# Fitting a nanobody to a CYTH domain protein

The surface this nanobody covers is a patchwork of helices and loops on a CYTH domain-containing protein from the Parcubacteria group. It offers greasy side chains, exposed backbone and a scattering of charges. All structures and binding effects here come from computation, and none has been measured in a laboratory.

Target sequence: MHHEFEVKILNIDAAKIEEKLKKLGAVKEGDYLYRSCAFDYPGFTLDKQAAWVRVRDEGNKVMMAYKRRLGVKSNKGDDDGTEEVEVEVSDFETTKHFLMKIGMIVKFEQEKKRTRWKKGDVEFDLDTWPKLKTYLEIESASDKKVYEAMSWLGIDKKGAFLCSTTQIYEMNGIRDKDYISMTFDEWVKRGNE

Starting nanobody: QVKLQESGGGLVQPGGSLRLSCASSVPVADLVAVGWYRQAPGKQRELVAGILFDGELKYADSVKGRFTISRDDAKNTVFLQMNSLTTEDTAVYYCNAFLQEGLDVKSYWGQGTQVTVSS

Modelled complex:
Amino acid sequence: MHHEFEVKILNIDAAKIEEKLKKLGAVKEGDYLYRSCAFDYPGFTLDKQAAWVRVRDEGNKVMMAYKRRLGVKSNKGDDDGTEEVEVEVSDFETTKHFLMKIGMIVKFEQEKKRTRWKKGDVEFDLDTWPKLKTYLEIESASDKKVYEAMSWLGIDKKGAFLCSTTQIYEMNGIRDKDYISMTFDEWVKRGNE
Amino acid sequence: QVKLQESGGGLVQPGGSLRLSCASSVPVADLVAVGWYRQAPGKQRELVAGILFDGELKYADSVKGRFTISRDDAKNTVFLQMNSLTTEDTAVYYCNAFLQEGLDVKSYWGQGTQVTVSS
């Protein structure tokens, strides 16, 4: 469970940001390709049970999960509870092929590139989604620390946003729900009916 | 509360031109993004043209070279110049804006203005 404060900085020069991070003594952790693929059977058999299978490359591990929404509301708000069976797997593409060999089909697929930097308890991520410009995420345990980190980079506080990637796609005229695949290699539009 | 008011729609012959205006109740310079969408009967609403926070202009392929989006910060108005119109441009045209409110970004829509291209 995440309890950190996070903002997006949309108008950046990634090379200049990385140059400043180096001068600040931040440490580059790596460059990652994040991949997520949701699966169902033909006829969307799992979806009829409010369920789905997902394989996600999280940069440092690959997780396969079965999830099913229980539909039971709790006194703790709108969190319905979800049945979940989860396992770490060794390879994203092999697991994807395995699921397809046993008869599953891809329901939705998406990729993201991330370059991660850290300085103390502050994380700086340069994120690139297909067809979007690279933006910066700054994350720390407190909003005060995030705003301080922005000042290290010369970024005005007014440049910080709590917007979703869906909203960024919308600003670019893209409805992400219209696609079954949004990868760096190929986009596949969901069948229009 | 942001209010967007479109004007400039109407009936025009094929090959003609129209200029749409979107008046904003907040400074246009403060918008994160602003643009024009259109919706023809039986079709999904689609982006026609937009201006992003970094000044980047976006155009749908179907209107590229024929339509021009611009803004006038002094008048708090966004324009869509539409040239070489065809019957396929017939639609309701909507102004859309994204505004930062605190840290959140919210989307606002105008009521729309009808453009009809007919001989």

Numbering runs sequentially along each chain, without an antibody numbering scheme. Every substitution is made in the nanobody, on the best design so far.

## The binding loops

What happens on changing aspartate 104 to tyrosine? This CDR3 aspartate only grazes target Leu162. The calculation sees essentially no change, so the starting design stays. The tyrosine rests against target Lys76, Gly77 and Leu162 and hydrogen-bonds to the Lys76 backbone, yet these added contacts bring no evident advantage.

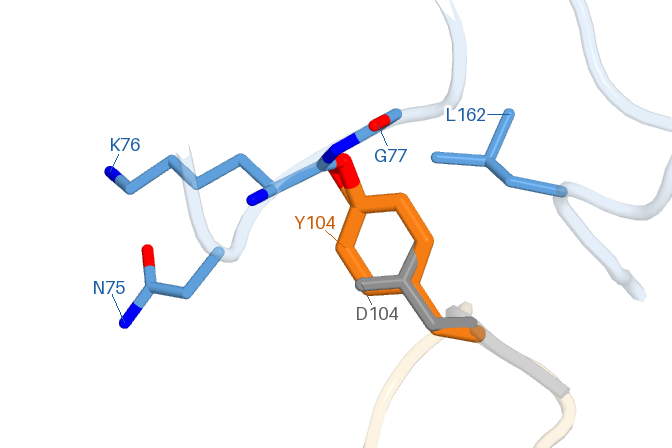
Aspartate 104 to tyrosine near target Lys76, Gly77 and Leu162, with the old side chain gray, the new one orange and target residues blue, as in all close-ups. Each close-up shows one of several predicted models, with close polar atoms joined by dashes; the text follows the consensus of the predictions, so the two can differ.

How about phenylalanine 53 to tyrosine together with phenylalanine 98 to isoleucine? In CDR2, Phe53 lies against target Leu10 and Asn11, while Phe98 in CDR3 covers target Glu170 and Met171. The pair is strongly disfavored by the calculation and dropped. The nanobody cannot be placed reliably, so neither substitution can be singled out.

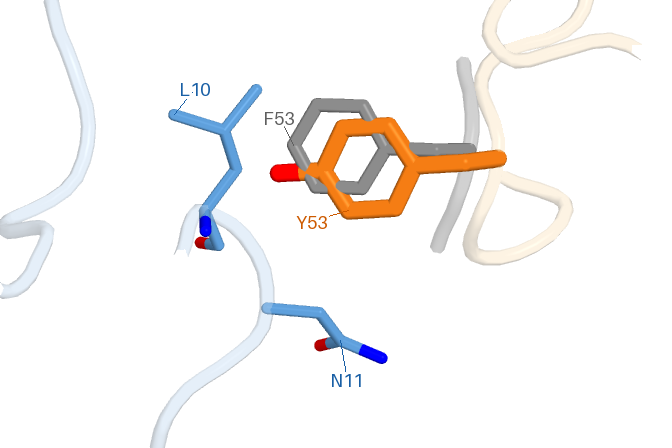
Phenylalanine 53 to tyrosine, with target Leu10 and Asn11.

Is there room for valine 32 to isoleucine plus valine 105 to phenylalanine? Val32 in CDR1 touches target Phe161 and Met171. Val105 in CDR3 touches target Phe161 and Cys163, and its backbone hydrogen-bonds to Gln167. The result is a large predicted loss, and the pair is discarded. No dependable binding arrangement emerges. Crowding around Phe161 is possible, since both side chains grow.

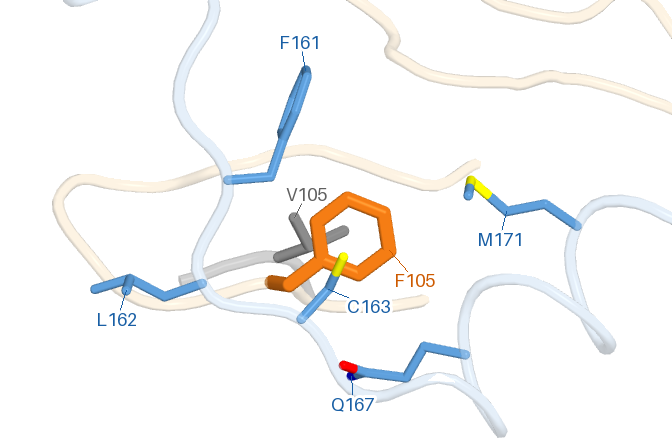
Valine 105 to phenylalanine, with target Phe161, Cys163 and Gln167.

What does leucine 103 to arginine do? This CDR3 leucine contacts target Phe5, Ala160 and Leu162, and pairs with Leu162 through a backbone hydrogen bond. Predicted stability is about the same, and the starting design remains. Arginine still touches Phe5 and Leu162 and forms a salt bridge with target Asp143, but loses the backbone bond and the Ala160 contact. These effects may cancel.

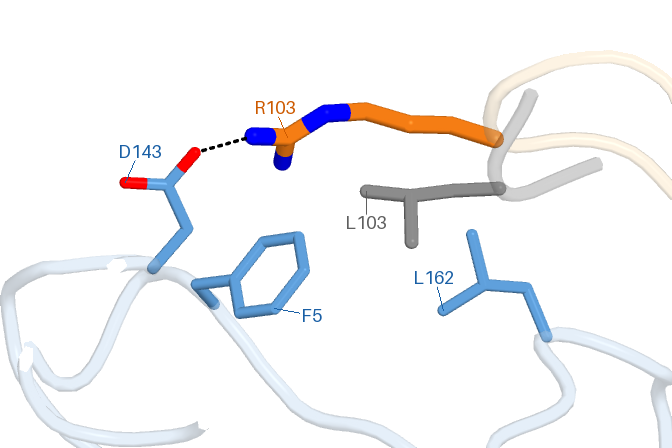
Leucine 103 to arginine, with target Phe5, Asp143 and Leu162 and the old binder laid onto the new pose.

## The Phe161 and Met171 patch

And valine 32 to leucine? The valine sits against target Phe161 and Met171. This substitution is predicted to stabilize the complex, and the design becomes the best so far. Leucine touches the same partners, and its longer reach probably fits them more snugly. Elsewhere, nanobody Gln100 gains a hydrogen bond to the target's Lys158 backbone, and nanobody Leu52 shifts from Met171 to Asn172.

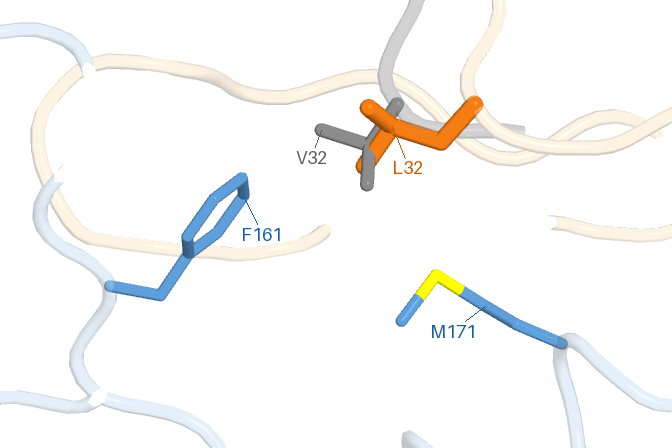
Valine 32 to leucine, with target Phe161 and Met171.

With Leu32 in place, what comes of phenylalanine 98 to asparagine? The ring lies across target Glu170 and Met171. The change is predicted to destabilize the complex severely and is not kept. Asparagine only brushes Met171, which suggests that a small polar group cannot replace the ring's broad nonpolar face.

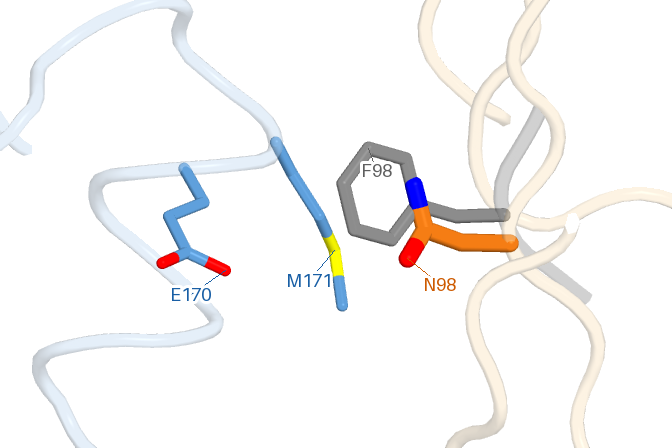
Phenylalanine 98 to asparagine, with target Glu170 and Met171.

What about phenylalanine 98 to tryptophan, over the same Glu170 and Met171? The calculation has no real preference, so Phe98 stays. Tryptophan keeps both contacts and reaches target Gln167, while nanobody Val105 loses its backbone hydrogen bond to that residue. A larger ring seems to fit without a net benefit.

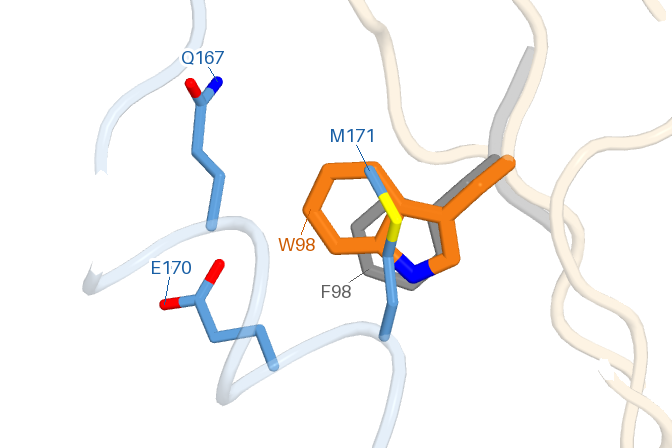
Phenylalanine 98 to tryptophan, with target Gln167, Glu170 and Met171.

## Along CDR3

How does glycine 102 to aspartate fare? The glycine makes only glancing contact with target Ala160. The design is disfavored by the calculation, and glycine is retained. Aspartate finds no lasting partner, so the contacts explain little. The loop may rely on backbone angles that glycine adopts more easily.

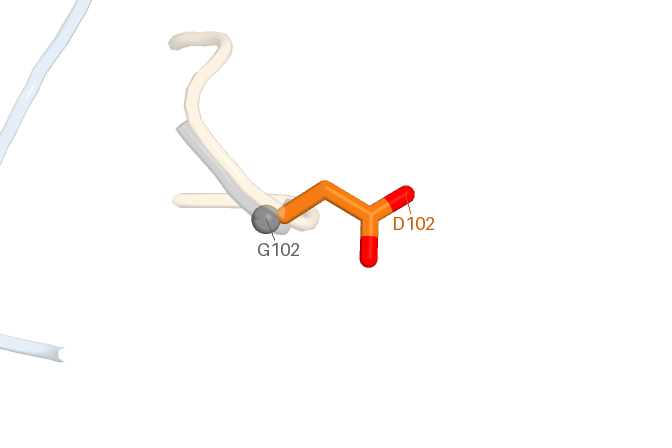
Glycine 102 to aspartate, with no target residue close enough to draw.

What follows from phenylalanine 98 to aspartate, again at target Glu170 and Met171? It brings a heavy predicted loss and is set aside. The modelled placement becomes uncertain. Aspartate removes the ring and would put a negative charge near Glu170, so lost packing and repulsion could both contribute.

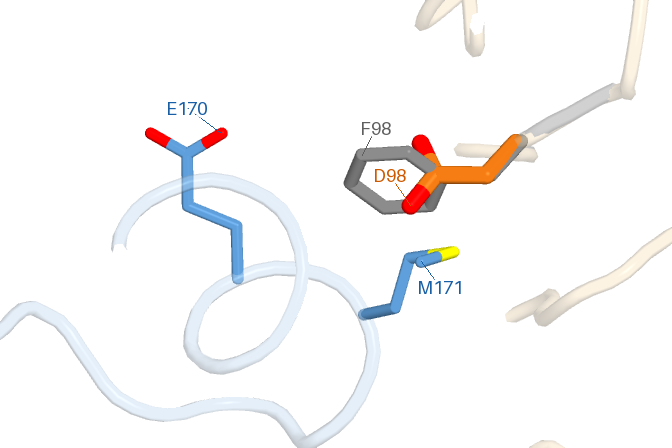
Phenylalanine 98 to aspartate laid onto the earlier design's pose, with target Glu170 and Met171.

Does leucine 103 to phenylalanine suit the loop? Here the leucine touches target Ala160 and Leu162 and keeps its backbone bond to the latter. The substitution is predicted to destabilize the complex, so leucine stays. Phenylalanine preserves those interactions and adds target Tyr147, leaving the loss unexplained by contacts. A rigid ring may settle less easily than flexible leucine or arginine.

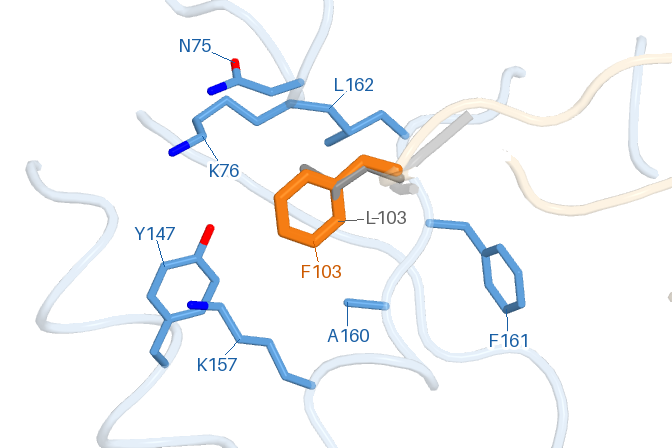
Leucine 103 to phenylalanine, with target residues including Tyr147, Ala160 and Leu162.

## The CDR2 edge

What is the effect of leucine 52 to asparagine? The leucine leans on target Asn172. The predicted outcome is much the same, and Leu52 remains. Asparagine keeps that contact and adds a hydrogen bond to Asn172, which may only repay the cost of giving up its bonds to water.

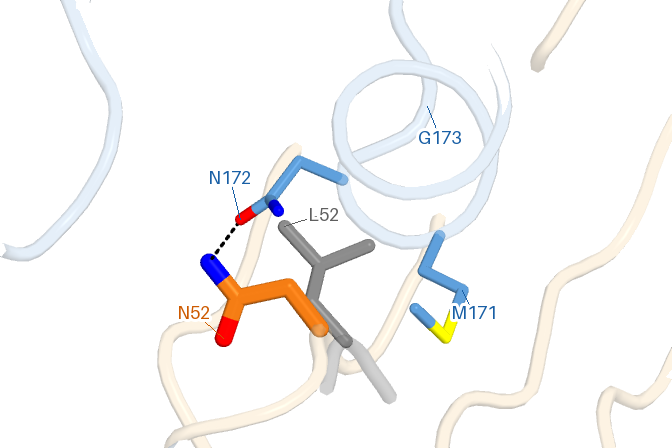
Leucine 52 to asparagine, with target Met171, Asn172 and Gly173.

Next door, what about phenylalanine 53 to glutamine? The ring rests on target Leu10 and Asn11. The change is favored by the calculation, making this the best design so far. Glutamine hardly reaches Asn11, so new contacts do not explain the gain. A polar side chain may simply be more comfortable at this edge.

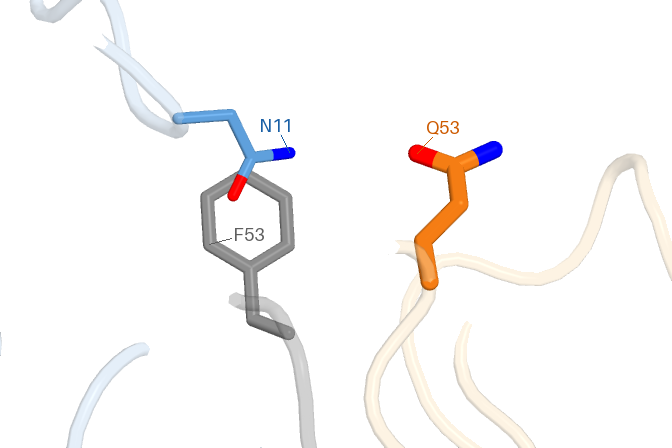
Phenylalanine 53 to glutamine, with target Asn11 and the old binder laid onto the new pose.

## The stretch from Lys158 to Leu162

With Leu32 and Gln53 carried forward, what do glutamine 100 to lysine and aspartate 104 to tyrosine do together? Gln100 hydrogen-bonds to the backbone of target Lys158 and Ala160 and touches Phe161, while Asp104 skims Leu162. The pair gives a predicted gain, and both join the best design so far. Lysine keeps the glutamine's interactions, and tyrosine settles against Leu162. Lysine's charged tip may suit backbone carbonyls, but the credit cannot be divided: Tyr104 alone was neutral in a different background, and Lys100 is untested alone.

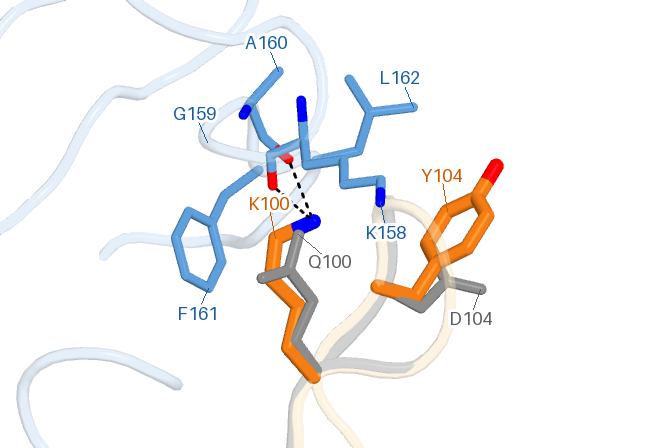
Glutamine 100 to lysine and aspartate 104 to tyrosine, with target Lys158 through Leu162.

How do lysine 100 to asparagine and leucine 103 to valine compare? Lys100 engages target Lys158, Ala160 and Phe161, and Leu103 contacts Ala160 and Leu162. The calculation strongly disfavors the pair, and neither is kept. The hydrogen bonds at both positions survive, but valine loses contact with Ala160. Shorter side chains may fill the site less well, though either substitution could be responsible.

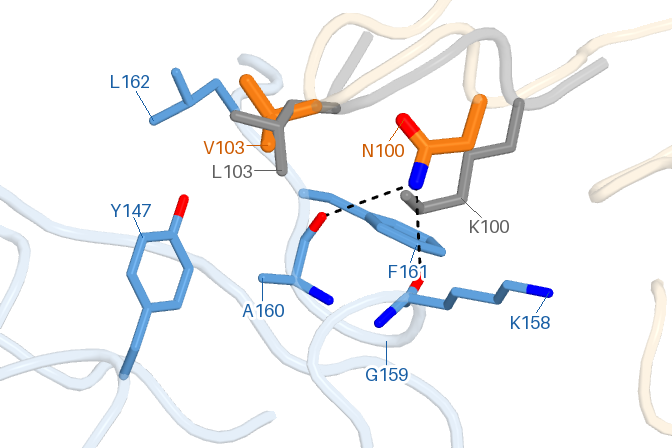
Lysine 100 to asparagine and leucine 103 to valine, with target Tyr147 and Lys158 through Leu162.

## Around Lys133 and Asn172

What about leucine 52 to valine with glutamate 56 to aspartate? Leu52 now only grazes target Met171 and Asn172, and Glu56 forms a salt bridge with target Lys133. Predicted stability hardly moves, and the best design so far stands. Valine contacts Met171 and Asn172, aspartate keeps the salt bridge, and nanobody Gln53 gains hydrogen bonds to target Asn11 and Asn172. Nanobody Lys58 loses its Asn172 contact, so the rearrangements may balance out.

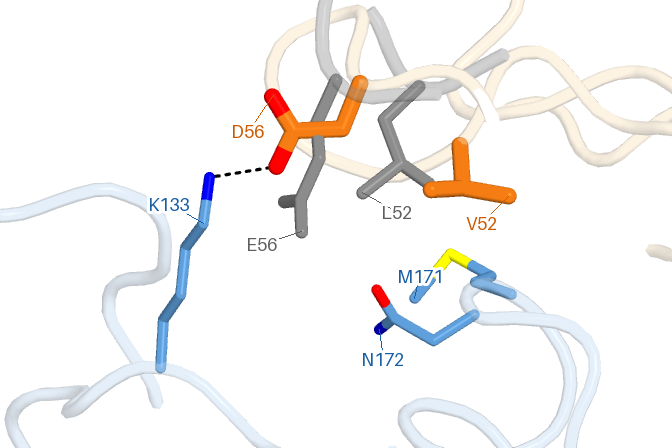
Leucine 52 to valine and glutamate 56 to aspartate, with target Lys133, Met171 and Asn172.

## What this target wants

The best design overall carries Leu32, Gln53, Lys100 and Tyr104. The calculation strongly favors it over the start and models its interface with confidence.

Final nanobody: QVKLQESGGGLVQPGGSLRLSCASSVPVADLLAVGWYRQAPGKQRELVAGILQDGELKYADSVKGRFTISRDDAKNTVFLQMNSLTTEDTAVYYCNAFLKEGLYVKSYWGQGTQVTVSS

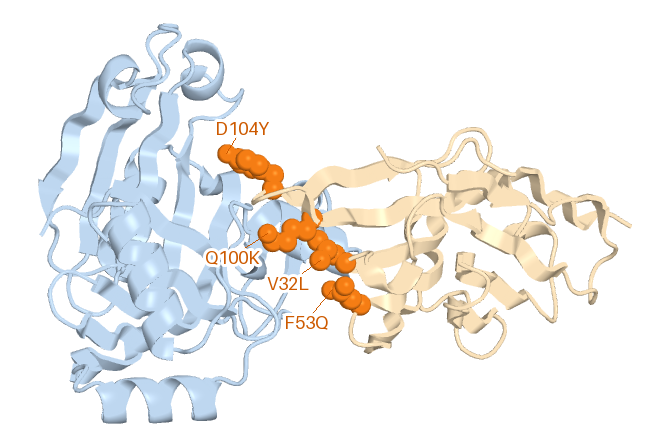
The final complex, with the target pale blue, the nanobody pale orange and side chains that differ from the start as orange spheres.

The predictions favor nonpolar cover for target Phe161 and Met171, supplied by nanobody Leu32, Ala33, Val105 and an aromatic ring at 98. Along the target's Lys158 to Leu162 stretch, they favor Lys100 together with Tyr104, plus Leu103 with its backbone bond to Leu162. In CDR2, they prefer glutamine to phenylalanine at 53 and tolerate variety at 52, while acidic residues at 54 and 56 pair with target Lys133.

They argue against small polar or acidic residues at 98, aspartate at 102 and phenylalanine at 103, as well as enlarging 32 and 105 together or shortening 100 and 103 together. On this surface, extra contacts alone are a poor guide to a predicted gain.